Side-chain swaps in a minibinder against a Streptomyces GntR family transcriptional regulator

The target was a GntR family transcriptional regulator from Streptomyces.

Target sequence: MNPDAEIDHGAPLTPYRQLAEILRAQIRRGDWQPGRMLPSEAQLVQRYGIARTTVRRGLGLLADEGWVYAVPQRGWFVSDPLPPALESPAPPAQ

Starting binder: NISFSALERSVTVAGREYDAWGFVLAGDGRAYLYVALERVGDEDDAIEKEAEAEVDSEAEVERIAERLIAELKERLRQ

Structure prediction before any mutation:
Amino acid sequence: MNPDAEIDHGAPLTPYRQLAEILRAQIRRGDWQPGRMLPSEAQLVQRYGIARTTVRRGLGLLADEGWVYAVPQRGWFVSDPLPPALESPAPPAQ
Amino acid sequence: NISFSALERSVTVAGREYDAWGFVLAGDGRAYLYVALERVGDEDDAIEKEAEAEVDSEAEVERIAERLIAELKERLRQ
Repeated sequence: MNPDAEIDHGAPLTPYRQLAEILRAQIRRGDWQPGRMLPSEAQLVQRYGIARTTVRRGLGLLADEGWVYAVPQRGWFVSDPLPPALESPAPPAQ
Repeated sequence: NISFSALERSVTVAGREYDAWGFVLAGDGRAYLYVALERVGDEDDAIEKEAEAEVDSEAEVERIAERLIAELKERLRQ
């Protein structure tokens, strides 16, 4: 995904998955170093024009993949170390 | 311990279909849980609920998550 992409609500990939791909691309580009805080959920809502629940779903996906982690009441942070990003993830059967 | 896929499922409430999903952040005997029901085909029609609790097991975390889902389903029925 292009790290500078906008969310395309008409695309077959759901907005929360698009957000996850965009943010992953930004992390890989080095926009935030490992261990640093990501933009807030409110900032992501504002930047991408999507609901807060959609933002949290995308961040949750990234966390499941090991790219970010949440600290309750503090925010979302880039993982340290980053996961091995060179392999294509196999889609889950579900 | 985030289990995104463990909470993701389809549910039906009052004839409408929703995706139920969420995540869990756990450590030091405490867990933070977040659950949402999102209407299939209309992400703006969504509700959410969170909880923070002391937990001793994954089974207790799962029970809390199911309770949150049930509470959201009840809100949608009203």

All structures and outcomes below were computed rather than measured, so treat them as plausible but untested predictions.

The first mutant, L25->V, ranked better than the starting binder. On binder strand 2, leucine had rested against target A70 and P72, whereas valine touched only P72. A backbone hydrogen bond also appeared between binder F4 and target D64. Valine's preference for strands may have helped, and this mutant became the parent sequence.

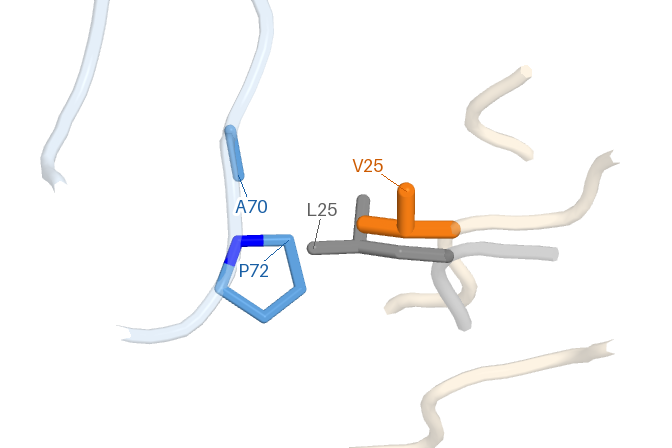
L25->V beside target A70 and P72, with the old side chain gray, the new one orange and target residues blue. In every panel, a dashed line is a polar contact in that particular model; the text follows the consensus of the predictions, so the two can differ.

With A36->Q on strand 3, the modelled interaction got stronger, and the swap was kept. Alanine had made no lasting contact, but glutamine lay against target T53 and hydrogen-bonded to its backbone, suggesting that a longer, polar side chain suited the spot. Binder F4 gained contact with target A63 but lost the backbone hydrogen bond.

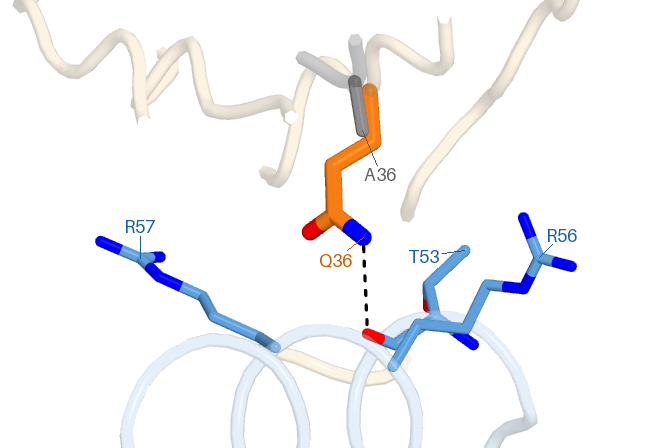
A36->Q near target T53, R56 and R57.

D19->T + Y34->I ranked far worse than the parent sequence. Binder D19, on strand 2, had formed a salt bridge with target R57, and binder Y34, on strand 3, had leaned on target R56. The mutant could not be placed reliably on the target, and the blame could not be divided between the swaps.

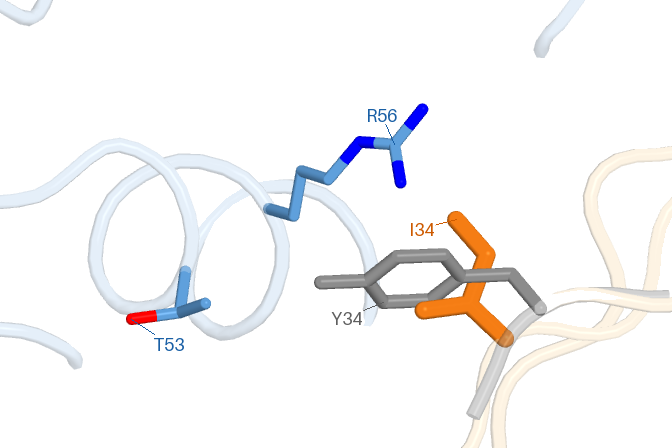
Y34->I near target T53 and R56.

F23->V on strand 2 was strongly disfavored by the calculation. Phenylalanine had sat against target W76, and without it no dependable binding arrangement emerged. Valine was probably too short to replace that aromatic contact.

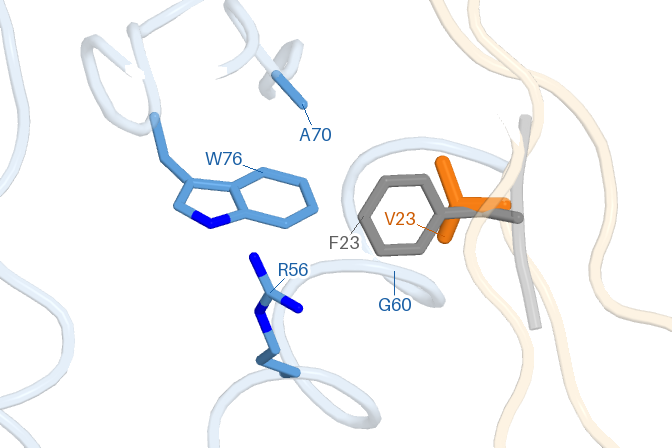
F23->V with target R56, G60, A70 and W76.

Predicted binding was far weaker for Q36->Y + V61->F, and the binder's placement became uncertain. Tyrosine may not have fit where glutamine bonded to target T53. Alternatively, a bulky replacement for binder V61, a helix residue with no stable target contact, may have disturbed the fold.

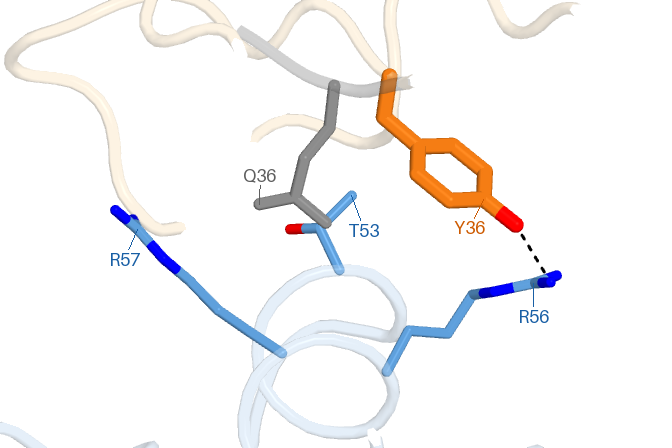
Q36->Y beside target T53, R56 and R57.

D28->E left the ranking essentially unchanged. Neither acid made a lasting target contact from this binder loop, so the extra methylene apparently had little to offer. The parent sequence kept D28.

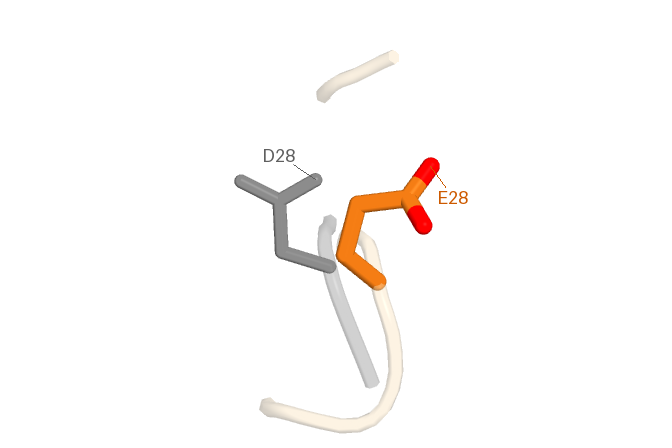
D28->E, with no target residue close enough to draw.

A6->S + W21->Y was predicted to improve binding. On strand 1, alanine had only grazed target D64, while the serine hydroxyl hydrogen-bonded to it. On strand 2, tryptophan had covered target R56, R57 and G60, and tyrosine retained just R57. The new hydrogen bond offered a plausible explanation, but neither swap was tested alone. Both joined V25 and Q36 in the parent sequence.

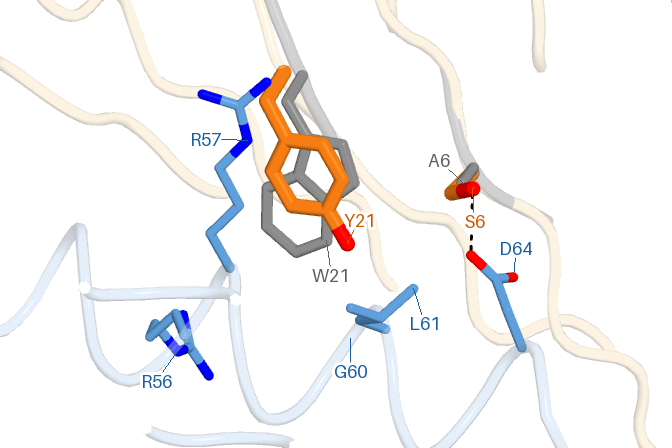
A6->S + W21->Y among target R56, R57, G60, L61 and D64.

Q36->D + E52->N ranked far below this new parent sequence. Aspartate still touched target T53 and formed a salt bridge with target R57, but lost the hydrogen bond to the T53 backbone. The strand 4 swap removed only a marginal contact with target Q73. Losing the glutamine amide seemed the likelier cause, since a carboxylate cannot donate a hydrogen bond, although the pairing left this unproven.

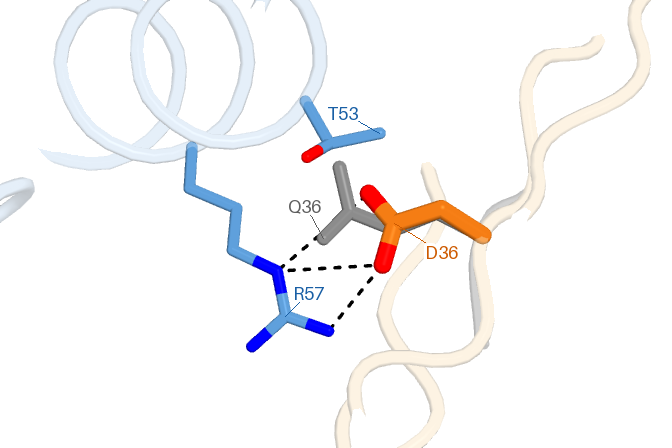
Q36->D next to target T53 and R57.

The modelled interaction got much weaker with Y21->L. Leucine still lay against target R57, and binder E38 even gained a salt bridge to that arginine, so the contacts did not explain the drop. Perhaps a flat ring supported the arginine better than a branched aliphatic group could.

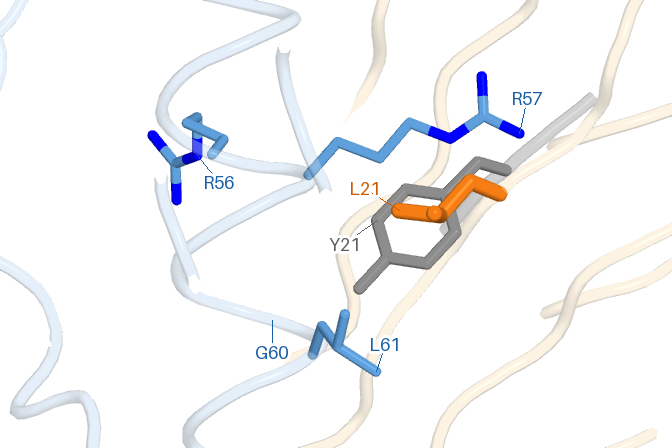
Y21->L with target R56, R57, G60 and L61.

E50->F on strand 4 was predicted to impair binding severely. Glutamate had formed a salt bridge with target R56, which phenylalanine could only lean against. Binder Y32 also lost its hydrogen bond to that arginine, and binder F4 lost contact with target W76. A new salt bridge from binder E48 to target R56 apparently could not compensate.

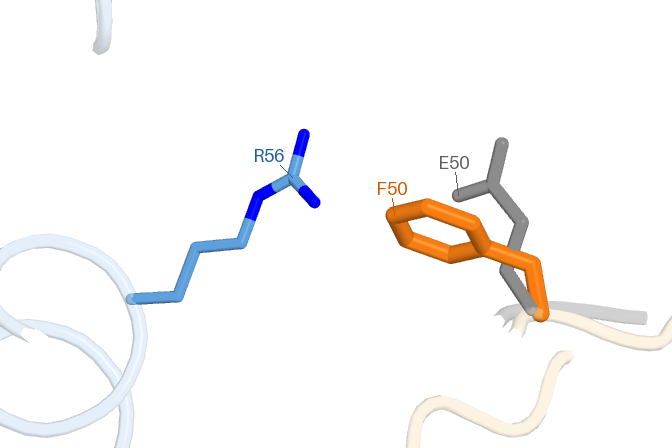
E50->F beside target R56.

The calculation heavily disfavored D19->Q + Q36->L. Binder position 19 only skimmed target R57 before and after. Leucine preserved the contact with target T53, but its side chain could not hydrogen-bond to the backbone. This again hinted that the glutamine amide mattered, without isolating it.

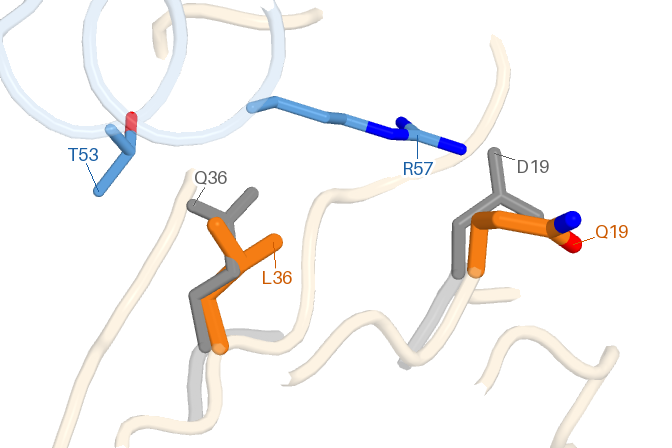
D19->Q + Q36->L near target T53 and R57.

F23->R ranked far worse. Arginine gave up target W76 for a hydrogen bond to the backbone of target G60 and a salt bridge with target D64. Meanwhile binder S6 lost its bond to that aspartate, and binder F4 came away from target G60 and W76. New polar contacts, here and elsewhere, seemed a poor trade for the aromatic cluster.

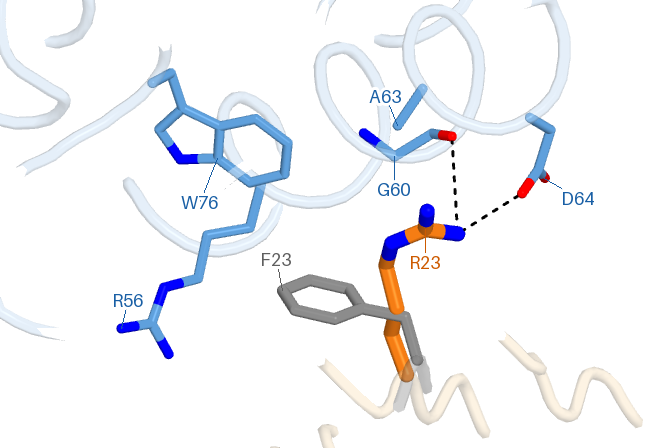
F23->R among target R56, G60, A63, D64 and W76.

For F23->P + E48->Y, predicted binding was much weaker, and no trustworthy complex emerged. The swaps removed both the ring that met target W76 and the strand 4 carboxylate that paired with target R52. Proline also tends to disrupt strands, so several causes were possible.

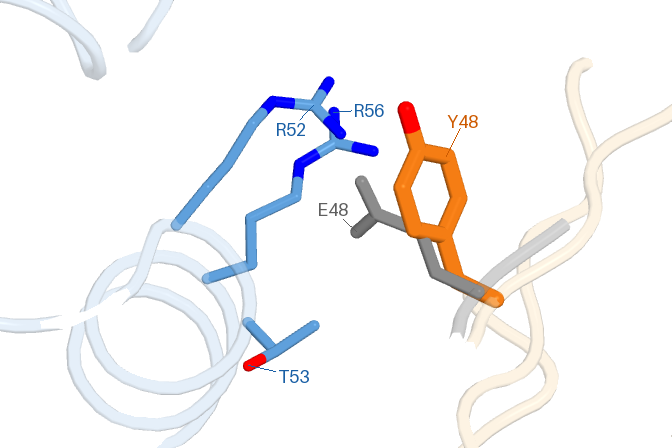
E48->Y, laid onto the parent sequence's pose, with target R52, T53 and R56.

Y34->Q was strongly disfavored, with the binder's position left unresolved. Glutamine could still offer hydrogen bonds, but it presumably lacked the shape and reach of the tyrosine that had rested on target R56.

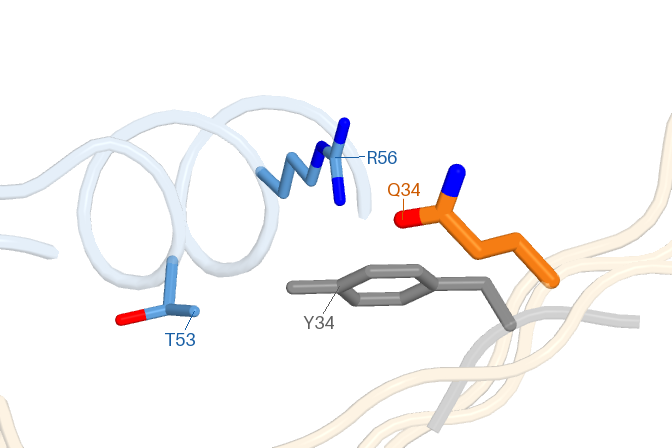
Y34->Q beside target T53 and R56.

E43->W made no appreciable difference to predicted binding and was not kept. Glutamate in this binder loop had touched target P15, and tryptophan reached target T14 as well. Other contacts appeared too, including binder D44 against target H9, showing that a wider footprint did not guarantee a better rank.

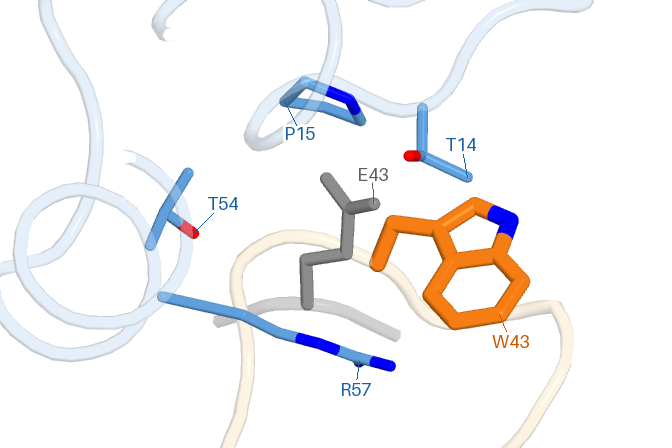
E43->W with target T14, P15, T54 and R57.

E52->D ranked about level with the parent sequence, which stayed as it was. Both acids merely brushed target Q73 from strand 4, so there was probably little to gain or lose by shortening the side chain.

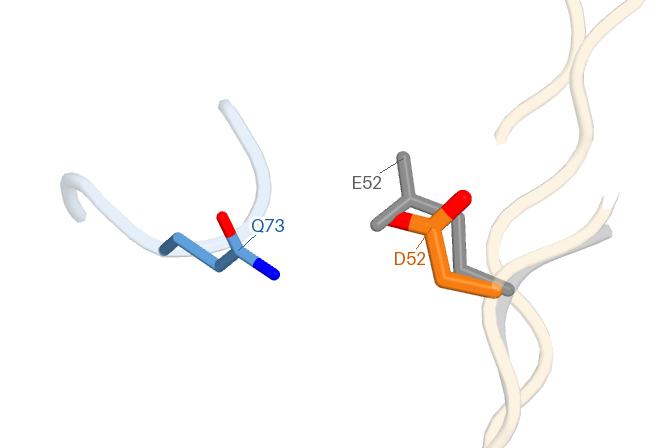
E52->D near target Q73.

With F4->L on strand 1, the modelled interaction got weaker. Phenylalanine had spanned target G60, A63, D64 and W76, whereas leucine held on to A63 alone. Being hydrophobic was apparently not enough without the breadth of the ring.

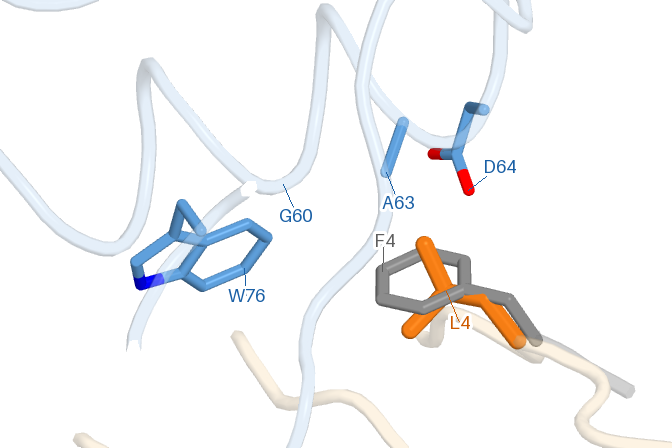
F4->L beside target G60, A63, D64 and W76.

Y34->F was predicted to impair binding greatly, although it removed only a hydroxyl. The ring still met target R56, but binder Q36 lost its hydrogen bond to target T53, and binder E43 left target P15. The hydroxyl had shown no steady bond to the target, so it may have acted indirectly by positioning its neighbors.

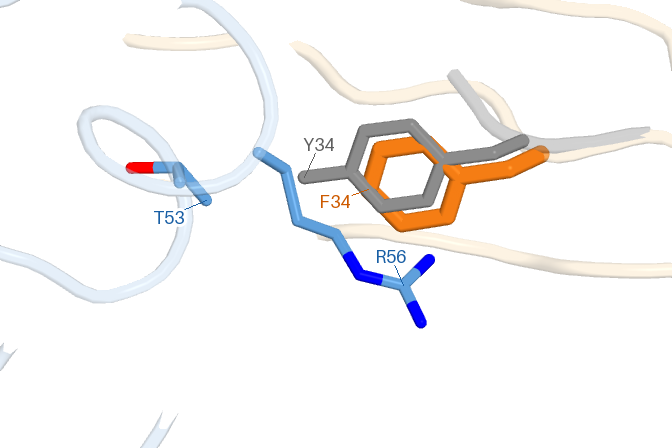
Y34->F next to target T53 and R56.

F4->V ranked far worse than the parent sequence. Of the patch that phenylalanine had covered, valine managed only a glancing contact with target A63. Together with the leucine result, this suggested that the penalty grew as the side chain shrank.

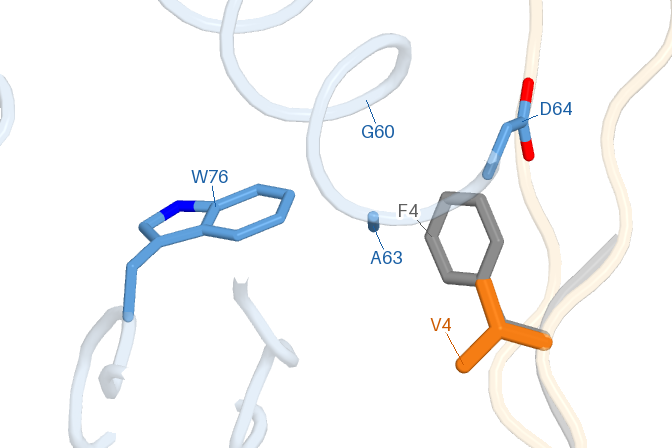
F4->V with target G60, A63, D64 and W76.

The best design overall carried A6->S + W21->Y + L25->V + A36->Q. It ranked far better than the start, and its interface was predicted with confidence.

Final binder: NISFSSLERSVTVAGREYDAYGFVVAGDGRAYLYVQLERVGDEDDAIEKEAEAEVDSEAEVERIAERLIAELKERLRQ

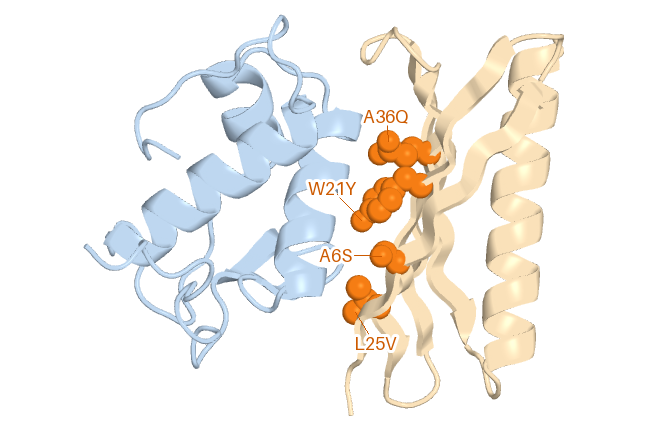
The final complex, with the target pale blue, the binder pale orange and side chains that differ from the start as orange spheres.

Against this target, the predictions favored a binder sheet that combined aromatic rings with well-placed polar groups. Phenylalanine was preferred at binder positions 4 and 23, both meeting target W76, with F4 also covering target G60, A63 and D64. The target's R57 and R56 were best served by a ring at binder position 21 and by tyrosine specifically at 34. Valine at binder position 25 was favored over leucine beside target P72.

On the polar side, the favored binder had Q36 bonding to the backbone of target T53, E50 and Y32 holding target R56, E48 pairing with target R52, and S6 bonding to target D64. Of these, only Q36 and E50 were supported by single swaps. The calculations argued against replacing the interface rings with aliphatic or polar side chains, or giving up the Q36 amide or E50 charge, even when new salt bridges appeared. They were indifferent to the swaps tried at binder positions 28, 43 and, on its own, 52.